The target is a DUF4783 domain-containing protein from a Bacteroidota bacterium, and the binder is a nanobody.

Target sequence, numbered sequentially from the first residue shown: MIIFYLAPGDKIKFYMGRVIKYLGVAILLGYGVSIWAEDGLPVLPGEVISAMKSGNASLLARYFNSSIELEIMGKDAIYSKSQAEMIMKDFFSKNSPVNFTVRFEGGPENARYAVGTLATSRGNYRVNILIKDNLIHQLRIDRE

Starting nanobody, also numbered sequentially and serving as the first current lead: EVQLVESGGGLVQAGGSLRLSCVASGIISRSSIFAWYRQPPGNERDWVATITSLVDIYADSVKGRFTVSRDNAKNTLYLQMNSLEPEDTATYYCWDPWNEIWGQGTLVTVSS

The two are predicted to dock like this:
């Protein structure tokens, strides 16, 4: 079992399960950010990725913690799950996603973070997602 | 542009303590995620700890001995290292995944 690595960040990205091995290969081939899998490396849930790609706020919110920190374009606050869902629904309505690419994942199995690029009708956004115990505790979006 | 500069490394005897600092040149948000890594001589970088707005997360090898903190007024991240062991000898780096920026590192040597 392999966690994903970057030199020198190999192990930070690299507490990966089998899915991360797949993601690490894809990133290595395309963009110069190397994510090689590590044994037990936590992965961003596939439904979170698909929700970001499709702009599906309801699906994304299934993974929200009851209290979630949301920072969009520099406005940082803690919201309930339902408030965060409505904010994300509004964001996706104004910025229709075209694609979401995970650039980097790290952290131990029970507390993972990911950095990705959300391509939208209004341009690209950088996204941070902090997942603890399979729930999103922080979501940060800013223009890339 | 954000830059990270680590400091506070040095030679310390086993059982001793050391506090590392990482100064960010740009403003850091409370929501910012930062991590500490270390690279032992001749080895790959290993994750040490992650600091977030909600929780601090530690590698098993340092739990109970190392503590992370931040002082947002000073744009500074800290790694407090207690009960140091020779195995803690490494170059320590701070990492900003948001900006994809590493610091240049600070060397910690723990003598037996």
């Amino acid at each position: 079992m392999i966690i994903f690595y970057l030199a020198p960040g190999d192990k930070i990205k690299f507490y990966m399960g089998r899915v991360i091995k797949y993601l690490g290969v894809a990133i290595l081939l395309g963009y110069g950010v190397s994510i090689w899998a590590e044994d037990g490396l936590p992965v961003l849930p596939g439904e979170v990725i698909s929700a970001m790609k499709s702009g599906n706020a309801s699906l994304l919110a299934r993974y929200f913690n009851s209290s979630i920190e949301l920072e969009i374009m520099g406005k940082d606050a803690i919201y309930s799950k339902s408030q965060a869902e409505m904010i994300m629904k509004d964001f996706f309505s104004k910025n229709s996603p075209v694609n979401f690419t995970v650039r980097f994942e790290g952290g131990p199995e029970n507390a993972r973070y990911a950095v990705g690029t959300l391509a939208t009708s209004r341009g690209n956004y950088r996204v941070n997602i902090l997942i603890k115990d399979n729930l999103i505790h922080q979501l940060r979006i800013d223009r890339e | 542009e954000v830059q990270l500069v680590e400091s506070g490394g040095g030679l310390v005897q086993a059982g001793g303590s050391l506090r590392l600092s990482c100064v960010a040149s740009g403003i850091i948000s409370r929501s910012s995620i930062f991590a500490w890594y270390r690279q032992p001589p001749g080895n790959e970088r290993d994750w040490v700890a992650t600091i977030t707005s909600l929780v601090d997360i530690y590698a098993d090898s340092v739990k109970g001995r190392f503590t992370v903190s931040r002082d947002n007024a000073k744009n500074t991240l800290y790694l407090q290292m207690n009960s140091l062991e020779p195995e803690d000898t490494a170059t320590y780096y701070c990492w900003d995944p948001w900006n994809e920026i590493w610091g240049q590192g600070t060397l910690v040597t723990v003598s037996s």

The structures and binding effects described here all come from computed, structure-based predictions; none was measured.

### Mutant 1: Thr50 to Arg with Ser53 to Thr

Thr50 to Arg and Ser53 to Thr, placed together in the current lead, were predicted to shift binding to the target strongly in the unfavorable direction. The starting design stayed the lead. Both residues lie in CDR2. In the lead, the binder's Thr50 packed against the target's Tyr113, and its Ser53 hydrogen-bonded to the target's Glu69 and Gln138. The mutant gave no reliable placement on the target, so its new contacts cannot be read. A long, charged Arg in place of a small Thr beside Tyr113 may have been hard to accommodate, but the pair was not separated.

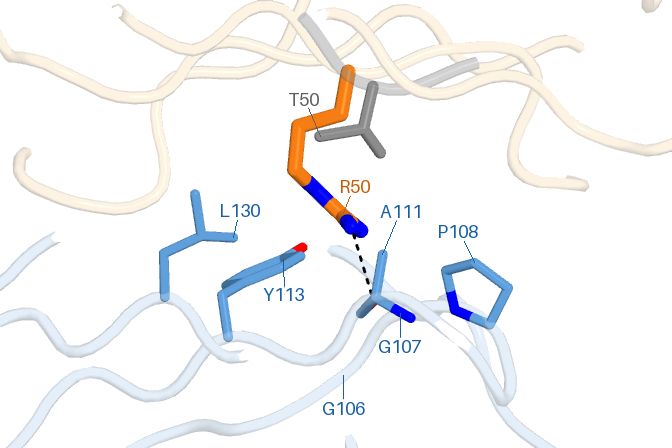
Thr50 to Arg in close-up, with the old side chain in gray, the new one in orange and target residues, including Tyr113, Pro108 and Leu130, in blue. These views use one predicted model apiece and draw its polar contacts as dashes; the text follows the consensus of the predictions, so the two can differ.

### Mutant 2: Ser31 to Met with Val55 to Phe

The binder with Ser31 to Met and Val55 to Phe should, by prediction, bind the target far more avidly than the current lead, and it became the new lead. Ser31, in CDR1, had hydrogen-bonded to the target's Glu71, while its backbone bonded to Gln138. Met31 kept the backbone bond and packed across Glu69, Leu70, Glu71, Asp76 and Gln138. In CDR2, Val55 had touched only Lys132; Phe55 also reached Leu130. The binder shifted on the target, and its Leu54 gained packing on Glu69. Two larger hydrophobic side chains probably buried more surface, though their shares cannot be divided.

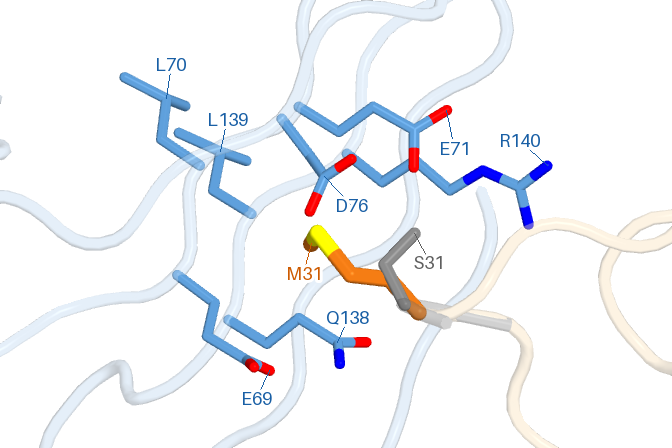
Ser31 to Met in close-up, with target residues including Glu69, Glu71, Asp76 and Gln138.

### Mutant 3: Leu54 to Ile with Trp95 to Gln

Predicted consequence of Leu54 to Ile with Trp95 to Gln: strengthened binding. This mutant became the current lead. In CDR2, Ile54 kept the packing on the target's Glu69 but lost that on His137. In CDR3, Trp95 had packed on Phe104 alone, whereas Gln95 packed on both Phe104 and Tyr113 and hydrogen-bonded to Tyr113. Elsewhere, the binder's Tyr37 gained a hydrogen bond to the backbone of Gly107, while Ser29 lost its bond to Glu71. The polar Gln may have suited Tyr113 by adding a hydrogen bond, but the gain belongs to the pair.

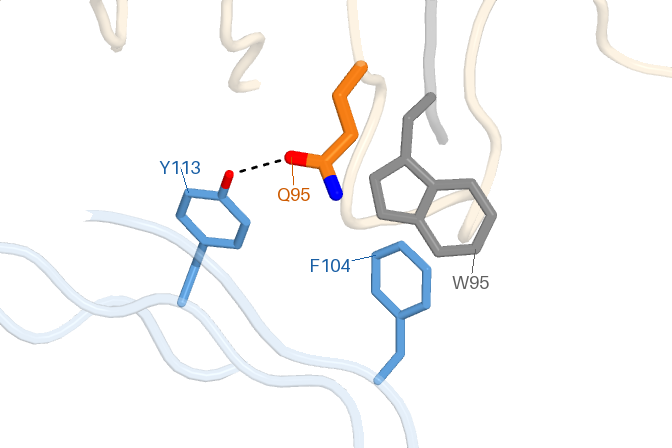
Trp95 to Gln in close-up, with the target's Phe104 and Tyr113.

### Mutant 4: Phe55 to His with Glu100 to Leu

Phe55 to His and Glu100 to Leu, placed in the current lead, were predicted to leave binding to the target about where it was. The lead was unchanged. In CDR2, Phe55 had packed on the target's Leu130, Lys132 and His137; His55 kept only Lys132. In CDR3, Glu100 had formed salt bridges with Arg103 and Arg126 and packed on Phe104 and Val115. Leu100 gave up both salt bridges but packed on Arg103 and Val115. That hydrophobic packing may have offset part of the lost charge pairing; the contacts do not fully explain the even result.

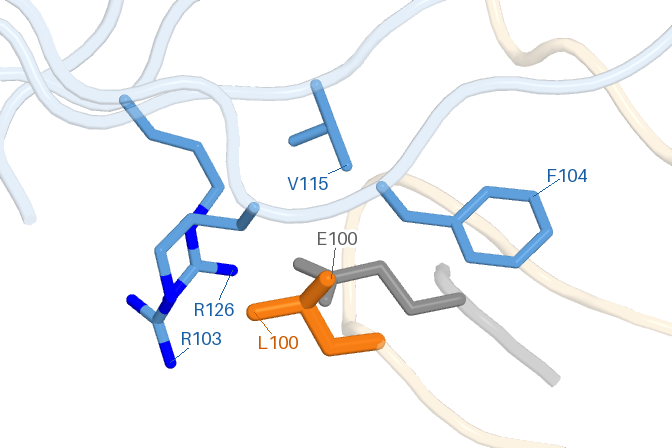
Glu100 to Leu in close-up, with the target's Arg103, Phe104, Val115 and Arg126.

### Mutant 5: Arg30 to His with Trp98 to Thr

The binder with Arg30 to His and Trp98 to Thr should, by prediction, bind the target far less avidly than the current lead, which was retained. In CDR1, Arg30 had formed salt bridges with the target's Glu69 and Asp76; His30 made no lasting contact. In CDR3, Trp98 had packed on seven target residues, among them Tyr113, Val115, Leu130 and Arg140, and hydrogen-bonded to Gln138. Thr98 packed only on Asn128, keeping the backbone bond to Arg126. The binder also shifted, and Tyr37 lost its bond to Tyr113. The small Thr probably could not fill the space of the broad aromatic Trp, though losing Arg30 may have contributed.

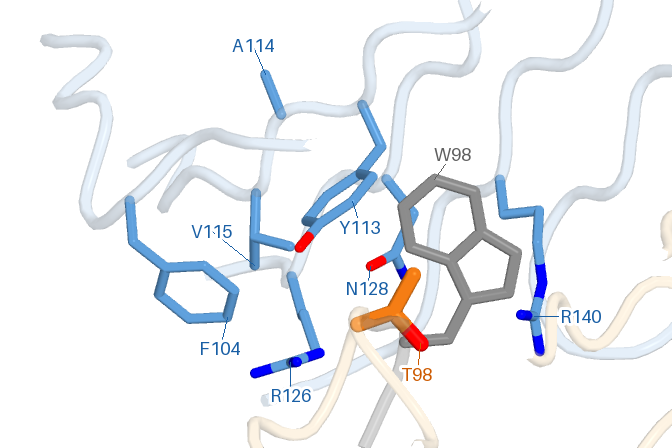
Trp98 to Thr in close-up, with target residues including Tyr113, Val115, Arg126 and Asn128.

### Mutant 6: Arg30 to Tyr with Ile57 to Leu

Predicted consequence of Arg30 to Tyr with Ile57 to Leu: weakened binding. The lead stayed in place. Tyr30 hydrogen-bonded to and packed on the target's Asp76, but the salt bridges of Arg30 with Glu69 and Asp76 were gone. In CDR2, Leu57 packed on Ala111 just as Ile57 had. Trp98 also lost packing on Tyr113 and Val115. An uncharged Tyr cannot replace the positive charge of Arg beside two acidic residues, which may account for some of the loss.

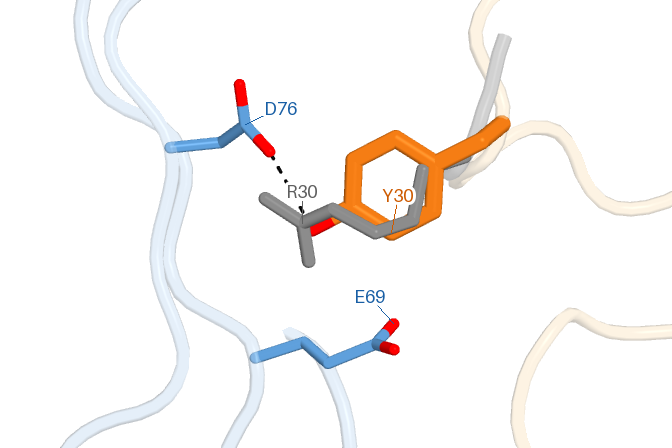
Arg30 to Tyr in close-up, the old binder laid onto the new pose, with the target's Glu69 and Asp76.

### Mutant 7: Thr50 to Pro with Glu100 to Thr

Thr50 to Pro and Glu100 to Thr, placed in the current lead, were predicted to shift binding to the target strongly in the unfavorable direction, so the lead held. Thr50 had only grazed the target's Tyr113, and Pro50 packed on it more firmly. Thr100 hydrogen-bonded to Arg103 but lost both salt bridges of Glu100, along with its packing on Phe104 and Val115. Gln95 and Trp98 each lost packing on Tyr113. The loss of negative charge facing two Arg residues is a likely contributor, but an effect of Pro50 on the loop cannot be excluded.

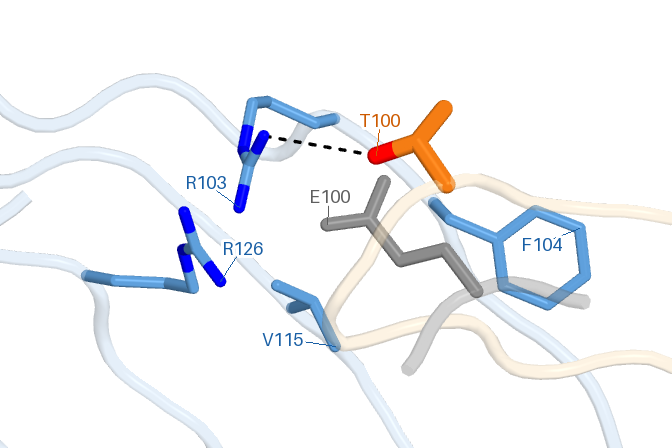
Glu100 to Thr in close-up, with the target's Arg103, Phe104, Val115 and Arg126.

### Mutant 8: Gln95 to Tyr with Ile101 to Val

The binder with Gln95 to Tyr and Ile101 to Val should, by prediction, bind the target less avidly than the current lead, which was kept. Both positions are in CDR3. Gln95 had packed on the target's Phe104 and Tyr113 and hydrogen-bonded to Tyr113; Tyr95 packed on Phe104 alone. Ile101 had only brushed Phe104, and Val101 made no steady contact. The binder shifted, and Trp98 lost packing on Tyr113. The bulkier Tyr95 may have fitted less well against Tyr113, where the polar link was lost.

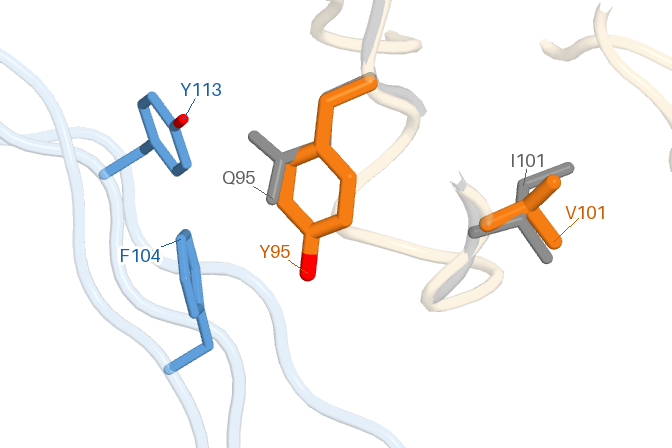
Gln95 to Tyr and Ile101 to Val in close-up, the old binder laid onto the new pose, with the target's Phe104 and Tyr113.

### Mutant 9: Met31 to Tyr with Ser53 to Tyr

Predicted consequence of Met31 to Tyr with Ser53 to Tyr: binding preserved at about the same level. The lead did not change. Tyr31 packed on the target's Glu69, Asp76 and Ile78 and kept the backbone bond to Gln138, but lost the packing of Met31 on Gln138 and Arg140. Ser53 had hydrogen-bonded to Glu69; Tyr53 instead bonded to the backbone of His137 and packed on Gln138. Both salt bridges of Arg30 disappeared. Tyr offers both aromatic bulk and a polar group, so the new contacts may have balanced the old.

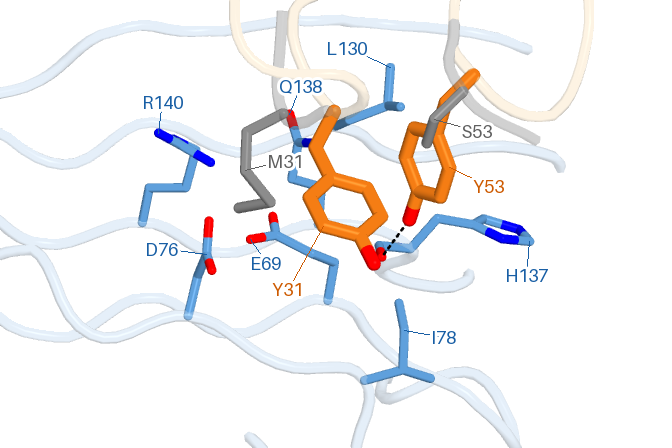
Met31 to Tyr and Ser53 to Tyr in close-up, with target residues including Glu69, Asp76, Ile78, His137 and Gln138.

### Mutant 10: Pro97 to Arg with Ile101 to Lys

Pro97 to Arg and Ile101 to Lys, placed in the current lead, were predicted to shift binding to the target unfavorably, and the lead remained. In CDR3, Pro97 had packed on the target's Tyr113. Arg97 hydrogen-bonded to Tyr113 and packed on Phe104, while Lys101 found no steady partner. The binder shifted, and Tyr37 lost its bonds to Tyr113 and to the backbone of Gly107. Two positive charges were added without gaining a salt bridge, a plausible reason for the loss.

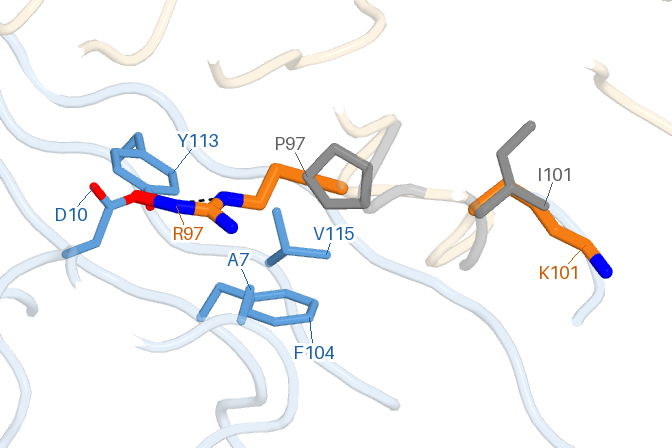
Pro97 to Arg and Ile101 to Lys in close-up, the old binder laid onto the new pose, with target residues including Phe104, Tyr113 and Val115.

### Mutant 11: Ile54 to Asp with Ile101 to Leu

The binder with Ile54 to Asp and Ile101 to Leu should, by prediction, bind the target about as avidly as the current lead, which stayed. Ile54 had packed on the target's Glu69; Asp54 gave that up and hydrogen-bonded to His137. Leu101 made no steady contact. Trp98 lost packing on Tyr113, Val115 and Ile129, while Thr50 gained packing on Tyr113. The polar bond to His137 may have compensated for the lost packing at position 54.

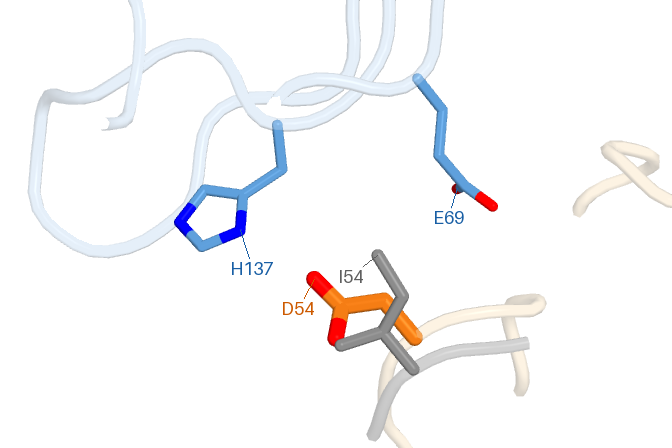
Ile54 to Asp in close-up, with the target's Glu69 and His137.

### Mutant 12: Ile54 to Val with Trp98 to Val

Predicted consequence of Ile54 to Val with Trp98 to Val: greatly weakened binding. The lead was kept. Val54 still packed on the target's Glu69. Val98 retained packing on Val115 and Asn128 and the backbone bond to Arg126, but lost the contacts of Trp98 with Tyr113, Ile129, Leu130, Gln138 and Arg140. The binder shifted as well. Val is hydrophobic but much smaller than Trp, so lost size at position 98 is the likelier cause, though the pair was not separated.

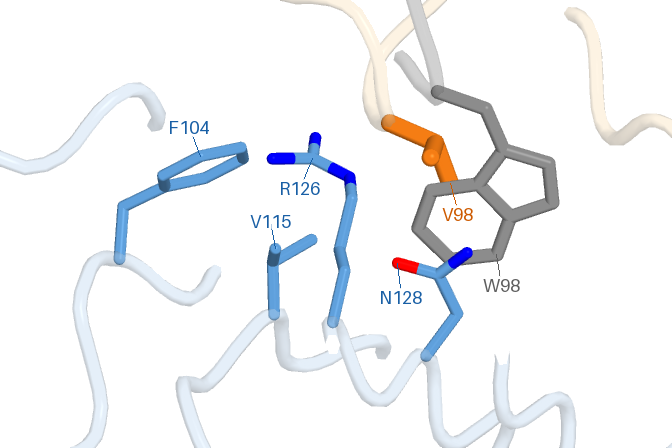
Trp98 to Val in close-up, the old binder laid onto the new pose, with the target's Phe104, Val115, Arg126 and Asn128.

### Mutant 13: Thr52 to Arg with Ile101 to Thr

Thr52 to Arg and Ile101 to Thr, placed in the current lead, were predicted to shift binding to the target strongly in the unfavorable direction. The lead was untouched. In CDR2, Thr52 had packed on the target's Leu130; Arg52 kept that contact and added a salt bridge with Glu69. Thr101 made no steady contact. The binder shifted, Phe55 lost Leu130, and Met31 lost Arg140. The bulk of Arg52 may have disturbed its neighbors, but the contacts do not fully explain so large a loss.

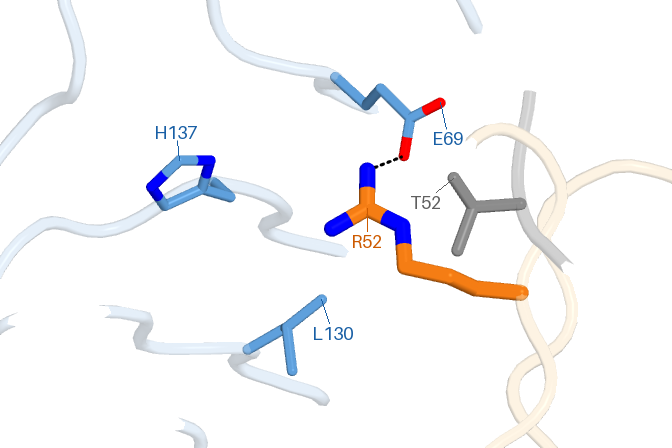
Thr52 to Arg in close-up, with the target's Glu69, Leu130 and His137.

### Mutant 14: Ile57 to Val with Pro97 to Val

The binder with Ile57 to Val and Pro97 to Val should, by prediction, bind the target more avidly than the current lead, and it took over as lead. In CDR2, Ile57 had packed on the target's Ala111; Val57 packed on both Ala111 and Pro108. In CDR3, Val97 kept the packing of Pro97 on Tyr113. Trp47 gained Gly107 and Thr50 gained Tyr113, while Ser53 exchanged its bond to Glu69 for one to Gln138. Met31 lost its backbone bond to Gln138. Small, hydrophobic Val may suit the Pro108 and Ala111 surface, but the gain cannot be assigned to either mutation.

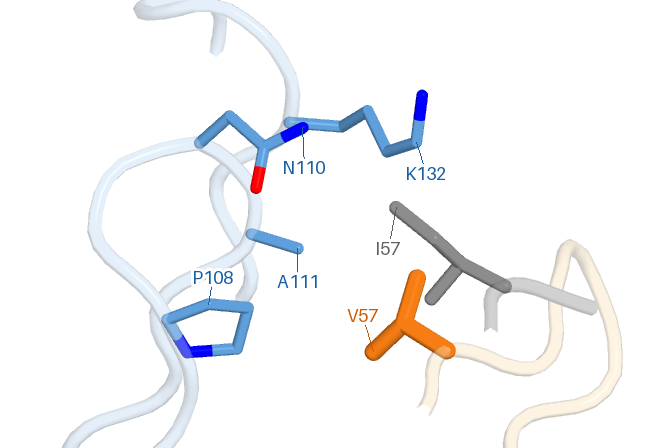
Ile57 to Val in close-up, with the target's Pro108, Asn110, Ala111 and Lys132.

### Mutant 15: Met31 to Thr with Gln95 to Trp

Predicted consequence of Met31 to Thr with Gln95 to Trp: weakened binding. The lead stood. Met31 had packed on the target's Glu69, Glu71, Gln138 and Arg140. Thr31 packed only on the two Glu residues, with a hydrogen bond to Glu71. Trp95 still packed on Phe104 and Tyr113 but lost the hydrogen bond of Gln95 to Tyr113. Phe55 also lost Ala111. The shorter Thr31 and the missing bond at position 95 may both have contributed.

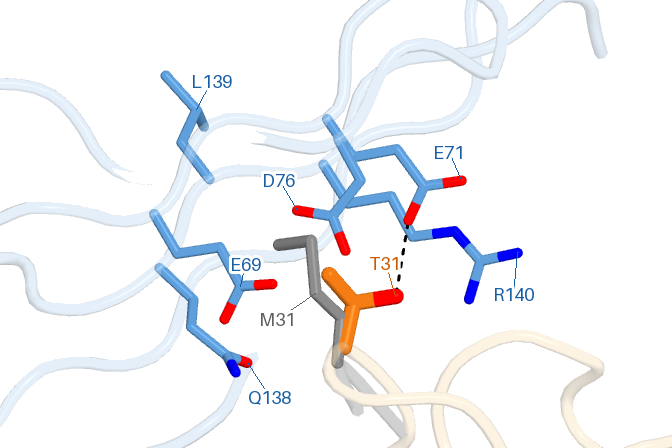
Met31 to Thr in close-up, with target residues including Glu69, Glu71, Gln138 and Arg140.

### The final design

The best design overall was the lead from mutant 14, carrying Met31, Ile54, Phe55, Val57, Gln95 and Val97. It was predicted to bind far better than the starting nanobody.

Final nanobody sequence: EVQLVESGGGLVQAGGSLRLSCVASGIISRMSIFAWYRQPPGNERDWVATITSIFDVYADSVKGRFTVSRDNAKNTLYLQMNSLEPEDTATYYCQDVWNEIWGQGTLVTVSS

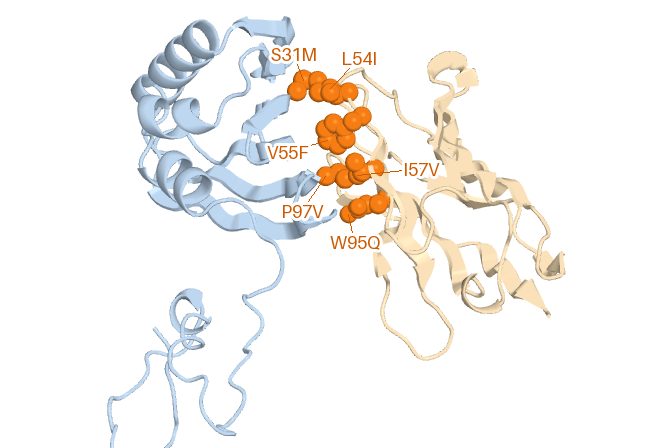
The whole final complex, with the target in pale blue, the binder in pale orange and the side chains that differ from the start as orange spheres.

### What this target wants from a binder

The predictions favor a large aromatic side chain at binder position 98, where Trp spans target residues from Arg126 to Asn128 and from Arg140 to Asp142. Both smaller replacements coincided with large losses. At position 31 they favor a long side chain over Glu69 and Glu71: Met did well and Tyr held level, while the mutant with the shorter Thr fell behind.

Position 95 favors Gln, which packs on Phe104 and Tyr113 and hydrogen-bonds to Tyr113; Trp and Tyr both lacked that bond. Glu100 suits Arg103 and Arg126, although Leu was tolerated in one pair. Its closeness to the target's Glu144, a like charge, is a remaining blemish. Phe55 offers hydrophobic cover for Ala111 and Leu130, but the mutant with His55 held level, so this preference is softer.

Small hydrophobic residues fit positions 57 and 97, near Pro108, Ala111 and Tyr113. Small Thr is favored at 50 and 52, where every replacement tried accompanied a large loss. Position 54 seems forgiving, and position 53 accepted Tyr as well as Ser. Arg30 remains uncertain: replacing it accompanied losses, yet its salt bridges vanished without cost in mutant 9 and are absent from the final interface.

What to avoid, on these predictions, is shrinking Trp98 or placing Arg at positions 50, 52 or 97, even where it gains a new polar contact. Because every mutant carried two mutations, these lessons are leanings rather than isolated effects.